User: The surface this 67-residue minibinder covers is a patch of helices and loops, rich in aromatic residues and prolines, on a bacterial thioredoxin-like fold domain-containing protein.

Target: MKIDVIGPGCPFCKILFKRVNEVVKENNMDAEVFHVTDFKLFLKYFPMTPVLIVDGEVRHRGKWLPNKKKILTLLTKA

Starting binder: DEELRRVVRRVVREGIRRLAERQPENPEYRSPEYTRANIEWYERKAERQREKYSVRELEAIIRAFLA

Here is the predicted structure of the unmutated complex.
Amino acid sequence: MKIDVIGPGCPFCKILFKRVNEVVKENNMDAEVFHVTDFKLFLKYFPMTPVLIVDGEVRHRGKWLPNKKKILTLLTKA
Amino acid sequence: DEELRRVVRRVVREGIRRLAERQPENPEYRSPEYTRANIEWYERKAERQREKYSVRELEAIIRAFLA
């Protein structure tokens, strides 16, 4: 499972990235988590960052950050 | 640039306050430390771009990010 958190590295992005890593660790998930700050990807989703992508599918975007319970649901839903 | 810093502080405070009021699941948004971290982050980014953008333009960009 590949998980991408896309954003410019602002505090919102850092919160989401931290929460995703915690969910992955706490649930012993076989997942790689990346924080992607590439400028072209940032522009693609602006202004609705951070973006959560799971195996290429967008599961969240914007500053209404999901809590860890919601994140687990987003990572495990088809 | 004192004008830029004043504008950034105001815009960031207002934006974080709105987000905090509507999102009880994100208690970090109510922390003064979180507001301060965002002010510092946006100040650094805005100062880097000041040569390219006016204070007014930077204000609009930051509002869009925090909308």

How do they meet?

Advisor: The binder's first two helices and their connecting loop lie against target Pro11, Phe12, Ile15 and the Lys63 to Leu65 loop, while its third helix reaches target Phe42 and Phe46. All structures and outcomes here are model predictions, so experiments might disagree.

User: The starting binder is our working design. Its Gln23 touches target Trp64 and hydrogen-bonds to the Lys63 backbone. Its Tyr34 covers target Pro11, Phe12 and Ile15 and bonds to the Phe12 backbone. With Q23W/Y34I, which way would binding move?

Advisor: Sharply downward, most likely. The design has no reliable pose, and the effects of the two substitutions cannot be separated.

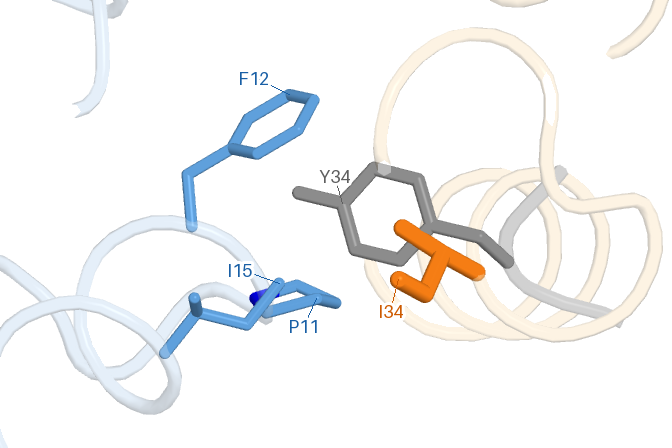
Y34I beside target Pro11, Phe12 and Ile15, with the old side chain gray, the new one orange and target residues blue. Each close-up shows one of several predicted models, with close polar atoms joined by dashes; the discussion ignores those that don't recur across predictions.

User: Binder Ala64, in the third helix, grazes target Phe46 and Pro47. Say whether A64M raises binding.

Advisor: It doesn't; predicted binding is flat. Methionine rests on target Phe46 and binder Phe65 gains contacts, but binder Asn26 stops packing against target Leu65. Alanine stays.

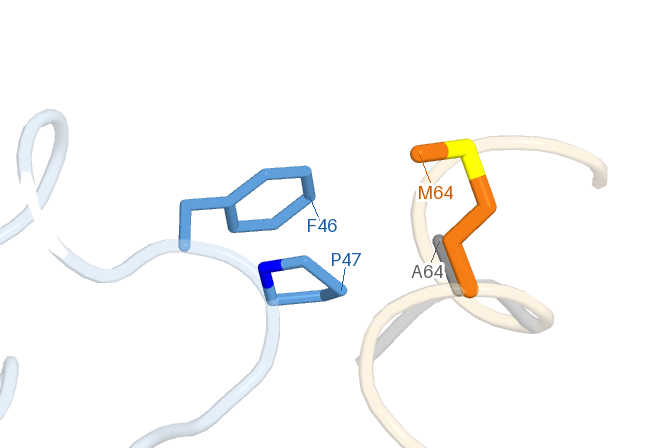
A64M beside target Phe46 and Pro47.

User: Binder Asn38, in the second helix, sits against target Pro11. How does N38Y rate?

Advisor: Very harmful, most likely. The binder can no longer be placed with confidence, perhaps because tyrosine is too bulky for this spot.

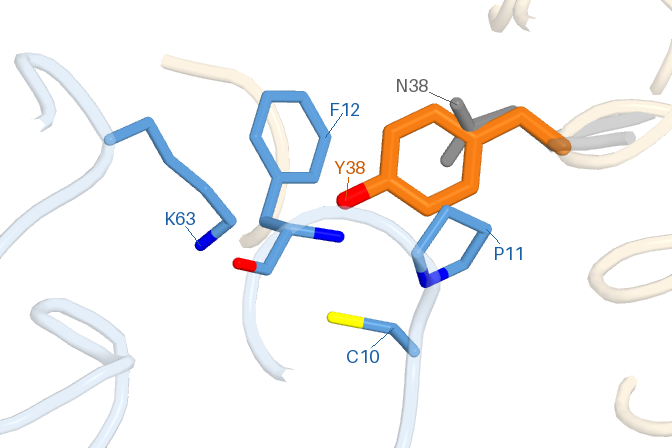
N38Y laid onto the earlier design's pose, near target Cys10, Pro11, Phe12 and Lys63.

User: Does Q23N, shortening the binder side chain that meets target Lys63 and Trp64, make the association less stable?

Advisor: Yes, it is predicted to be less stable. The pose is uncertain, but the shorter amide may fall short of the target backbone.

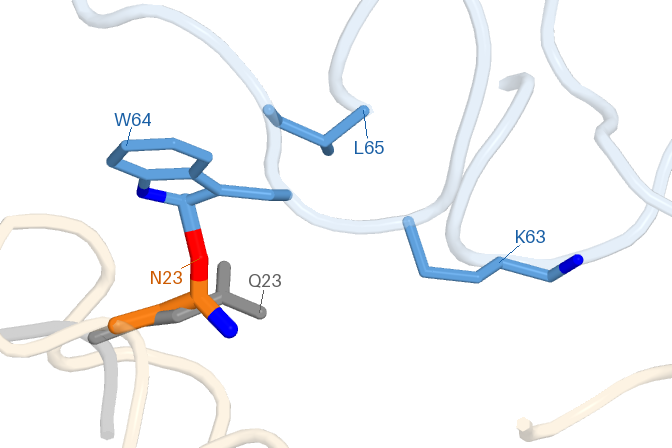
Q23N beside target Lys63, Trp64 and Leu65.

User: Glu28, in the binder's loop, touches target Ile15 and forms a salt bridge with Arg19, while binder Ala64 makes only glancing contact. Does E28K/A64L enhance binding?

Advisor: No, it greatly reduces predicted binding, and no dependable pose emerges. Lysine could repel target Arg19 where glutamate attracts it, though this design isolates neither substitution.

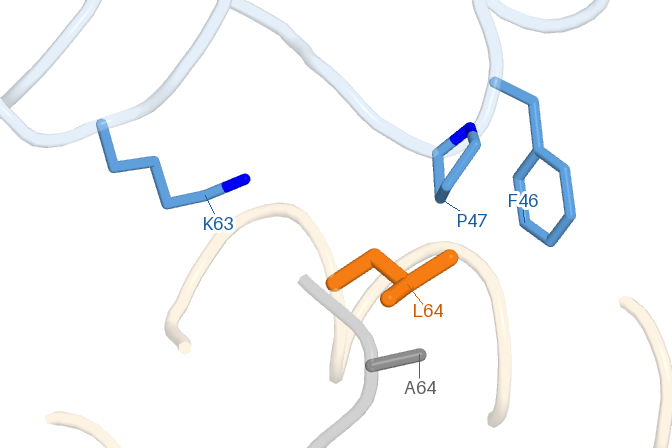
A64L beside target Phe46, Pro47 and Lys63.

User: Binder Leu19 contacts target Phe12 and Lys63. Binder Tyr29 contacts target Phe12 and Leu65 and hydrogen-bonds to the Lys63 backbone. Where would L19A/Y29F take binding?

Advisor: Far downward, most likely. The pose is unresolved. Alanine offers less hydrophobic surface and phenylalanine lacks the hydroxyl, so either loss could be responsible.

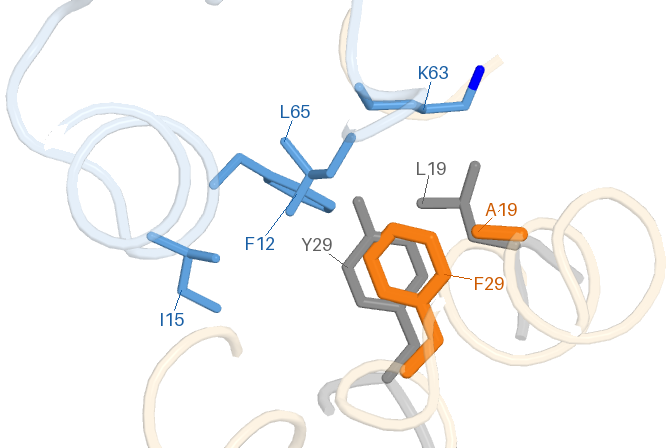
L19A/Y29F beside target Phe12, Ile15, Lys63 and Leu65.

User: Returning to binder Gln23 and its bond to the target Lys63 backbone, say whether Q23M raises binding.

Advisor: It doesn't; it lowers predicted binding steeply, leaving no trustworthy pose. Methionine has similar length but no amide. Together with Q23N, this suggests that the position needs both reach and hydrogen bonding.

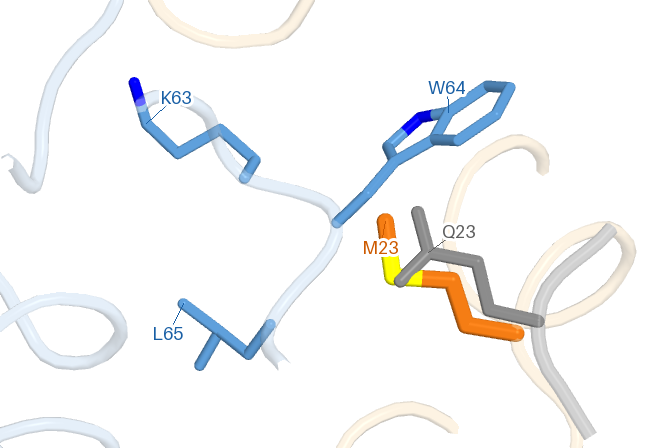
Q23M beside target Lys63, Trp64 and Leu65.

User: Binder Trp41 spans target Pro8 to Pro11 and bonds to the Gly9 backbone. Binder Phe65 lies against target Phe42 and Phe46, its backbone bonding to Lys63. Rate W41M/F65V.

Advisor: Very harmful, most likely. No clear pose results. Shrinking two aromatic side chains probably removes much of the packing, although the share of each is unknown.

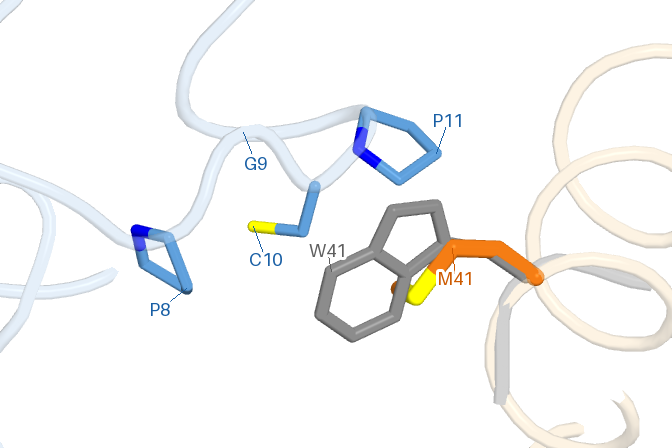
W41M laid onto the earlier design's pose, near target Pro8, Gly9, Cys10 and Pro11.

User: A64L/F65H replaces that same binder phenylalanine and the alanine skimming target Phe46 and Pro47. Does it make the association less stable?

Advisor: No, the modelled association becomes far more stable, and this is now the working design. Leu64 packs against target Phe46 and Pro47. His65 keeps the phenylalanine's contacts, adds packing with target Pro47 and Lys63, and hydrogen-bonds to Thr49 and Lys63. A ring with polar nitrogens plausibly suits this partly polar site, but the credit belongs to the pair.

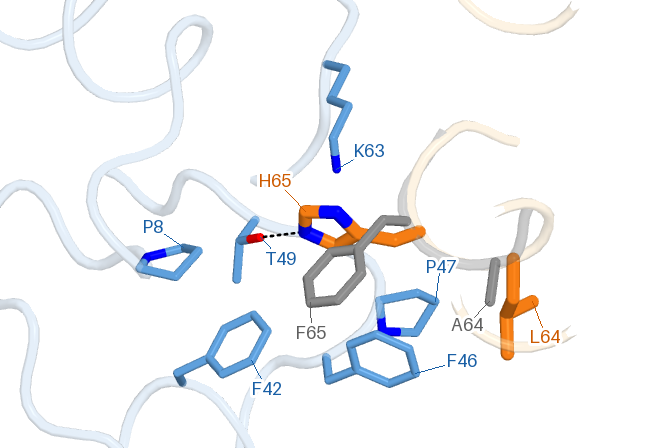
A64L/F65H beside target Phe42, Phe46, Pro47, Thr49 and Lys63.

User: Binder Glu25 touches and hydrogen-bonds to target Trp64, and binder Ile61 touches target Phe46. Does E25Y/I61F enhance binding?

Advisor: No, predicted binding is essentially unaltered. Tyr25 shifts to target Asn67, Phe61 still meets target Phe46, and binder Leu64 loses target Pro47. The larger rings seem to offer no net gain and are not kept.

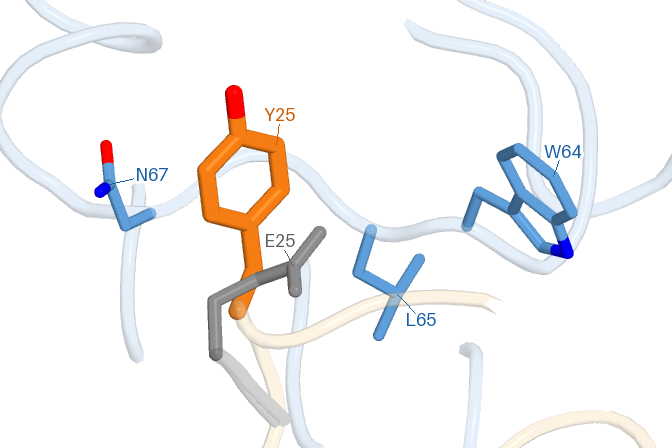
E25Y beside target Trp64, Leu65 and Asn67.

User: Arg22, in the binder's first helix, only brushes target Trp64. If the working design acquires R22V, where does binding move?

Advisor: Probably nowhere. Valine does settle against target Trp64, but that contact apparently adds little, so arginine stays.

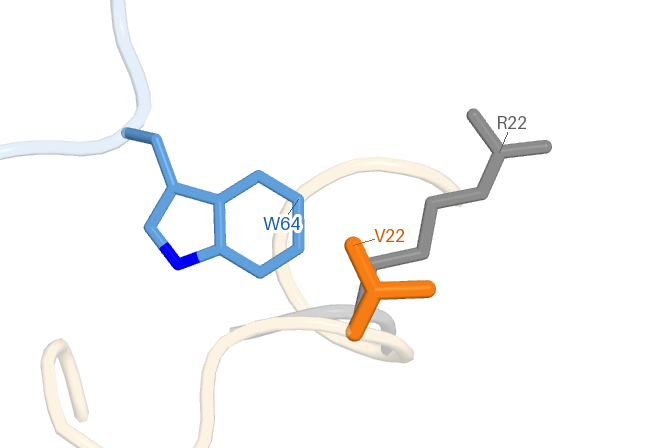
R22V beside target Trp64.

User: Binder Asn26 hydrogen-bonds to target Arg19 and the Leu65 backbone, next to where binder Glu25 meets target Trp64. Say whether E25H/N26Q raises binding.

Advisor: It doesn't; computed binding falls a long way. Gln26 keeps both bonds, but His25 loses target Trp64 and binder Tyr29 loses target Leu65. The longer glutamine may displace the loop, though histidine could also contribute.

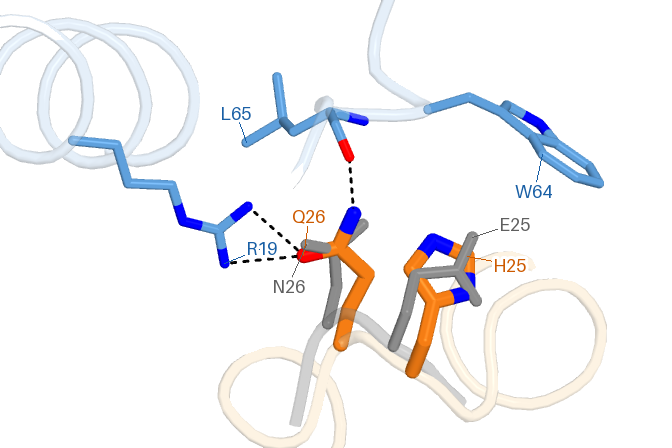
E25H/N26Q beside target Arg19, Trp64 and Leu65.

User: Rate E25P/Y34W, which replaces the binder's glutamate at target Trp64 and its tyrosine over target Pro11, Phe12 and Ile15.

Advisor: Harmful, most likely. Trp34 keeps the packing without the hydrogen bond, and Pro25 hardly reaches the target. Binder Leu19 gains target Trp64, but binder Gln23 loses its backbone partner and Tyr29 its contact with target Leu65. Either a stiffened loop or the bulkier ring might cause those shifts.

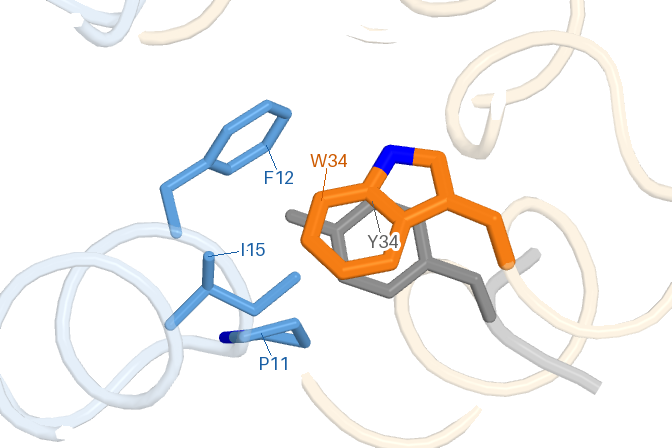
Y34W beside target Pro11, Phe12 and Ile15.

User: Does Y34E alone, over the same three target residues, make the association less stable?

Advisor: Yes, it is expected to be less stable. Glu34 only skims target Pro11 and Ile15, although binder Asn38 picks up target Phe12. A charged group probably suits this hydrophobic patch poorly.

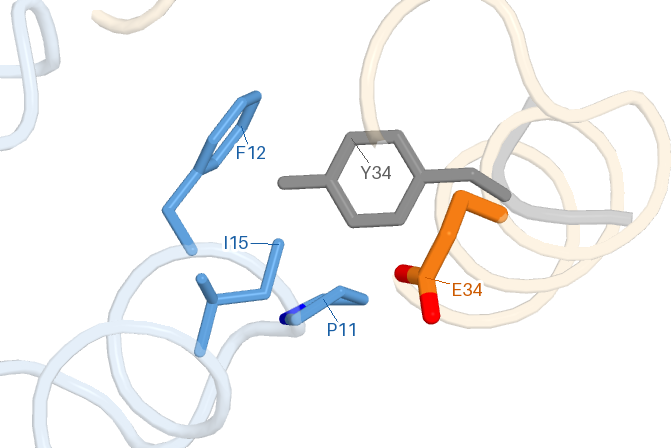
Y34E beside target Pro11, Phe12 and Ile15.

User: Y34F removes the hydroxyl from the binder tyrosine that bonds to the target Phe12 backbone. Does it enhance binding?

Advisor: Yes, it enhances predicted binding and joins the working design. Phe34 still covers target Pro11, Phe12 and Ile15, and binder Ala37 now reaches Pro11. The hydrogen bond may not have repaid the cost of taking the hydroxyl out of water.

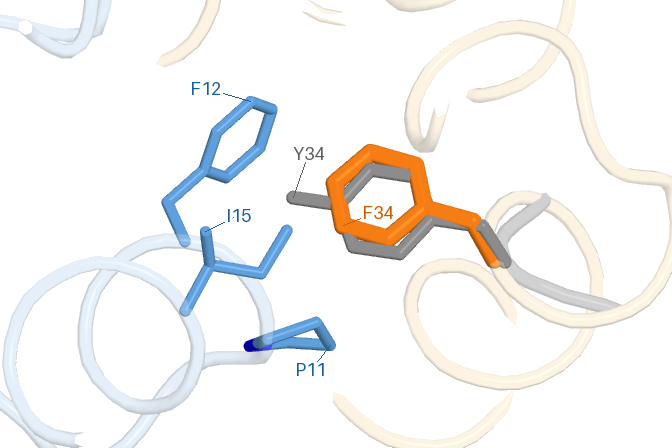
Y34F beside target Pro11, Phe12 and Ile15.

User: If F34H then replaces the binder ring covering that patch, which way would binding move?

Advisor: Downward, most likely. His34 retains only target Phe12, suggesting that a smaller, more polar ring covers the patch less well. Phenylalanine stays.

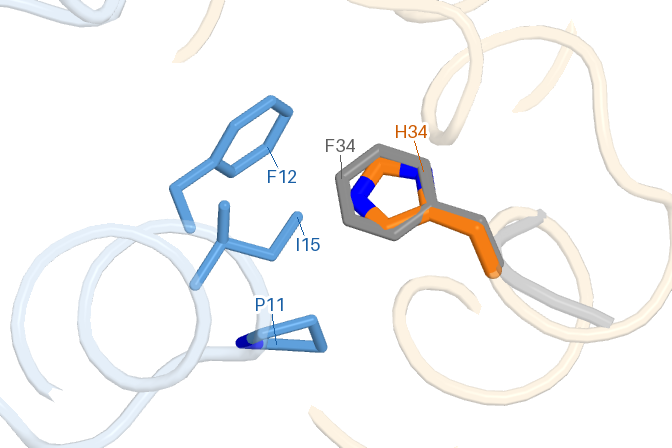
F34H beside target Pro11, Phe12 and Ile15.

User: Binder Glu25 still bonds to target Trp64. Say whether E25Q raises binding.

Advisor: It doesn't; modelled binding is level. Gln25 loses that bond and makes only faint contacts, while binder Asn26 gains packing with target Leu65. The bond appears dispensable, but the substitution is not carried forward.

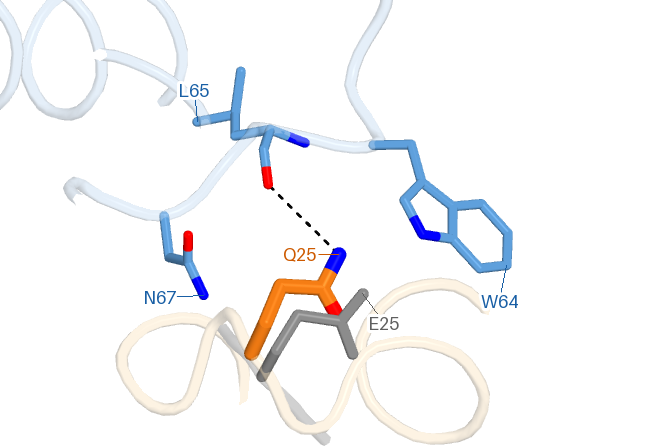
E25Q beside target Trp64, Leu65 and Asn67.

User: Glu47, in the binder's second helix, has no lasting contact with the target. Rate E47R.

Advisor: Neutral, most likely. Arginine makes none either, which probably explains why reversing the charge matters so little.

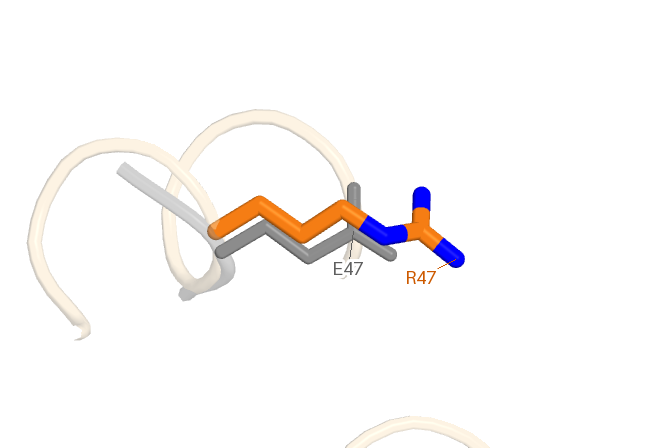
E47R, with no target residue near enough to draw.

User: Arg30, in the binder's loop, also lacks a consistent target partner. Does R30A make the association less stable?

Advisor: No, predicted stability is about the same. Alanine likewise stays clear of the target, and the loop seems not to depend on the long side chain.

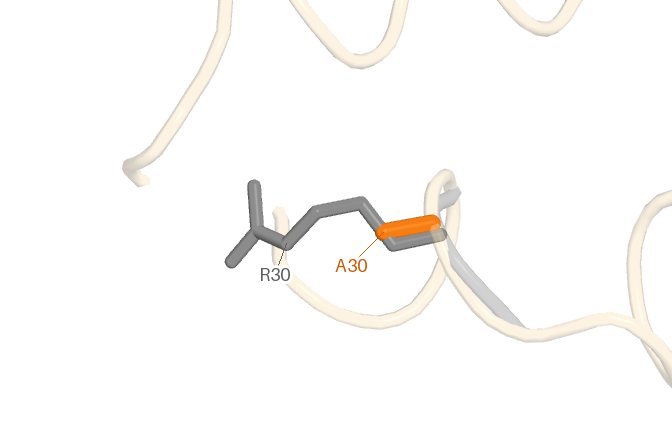
R30A, with no target residue close enough to show.

User: Which design comes out best overall?

Advisor: The one carrying Y34F/A64L/F65H, which has a confidently modelled interface and is predicted to bind far better than the start.

Final binder: DEELRRVVRRVVREGIRRLAERQPENPEYRSPEFTRANIEWYERKAERQREKYSVRELEAIIRLHLA

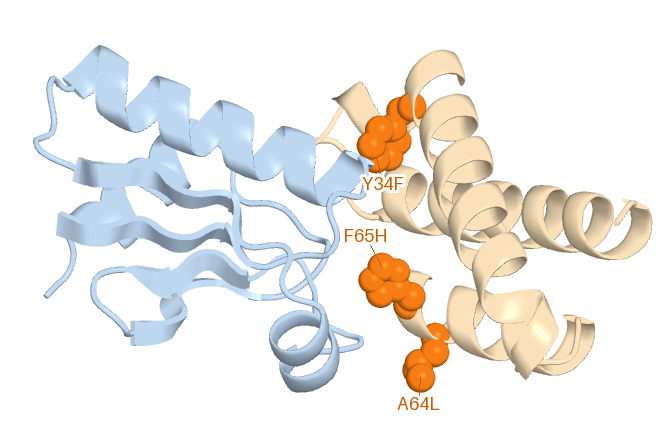
The final complex, with the target pale blue, the binder pale orange and the Y34F/A64L/F65H side chains as orange spheres.

User: What does this target want from a binder?

Advisor: The predictions favor hydrophobic cover for target Pro11, Phe12 and Ile15, where phenylalanine at binder position 34 beats tyrosine, histidine and glutamate. Binder Ile16, Leu19, Tyr29 and Leu66 also surround target Phe12, and binder Trp41 lays a broad ring along target Pro8 to Pro11. Around target Phe46, Pro47, Thr49 and Lys63, they favor binder Leu64 and His65 together, combining packing with hydrogen bonds.

In the binder's loop, they favor glutamine at position 23 over asparagine or methionine. Keeping Asn26 and Glu28 opposite target Arg19 also looks prudent, as does keeping binder Leu19, Tyr29 and Trp41, though that evidence comes from paired substitutions. They argue against tyrosine at binder position 38 and against polar or charged groups at 34, while the single substitutions at 22, 25, 30 and 47 make little difference.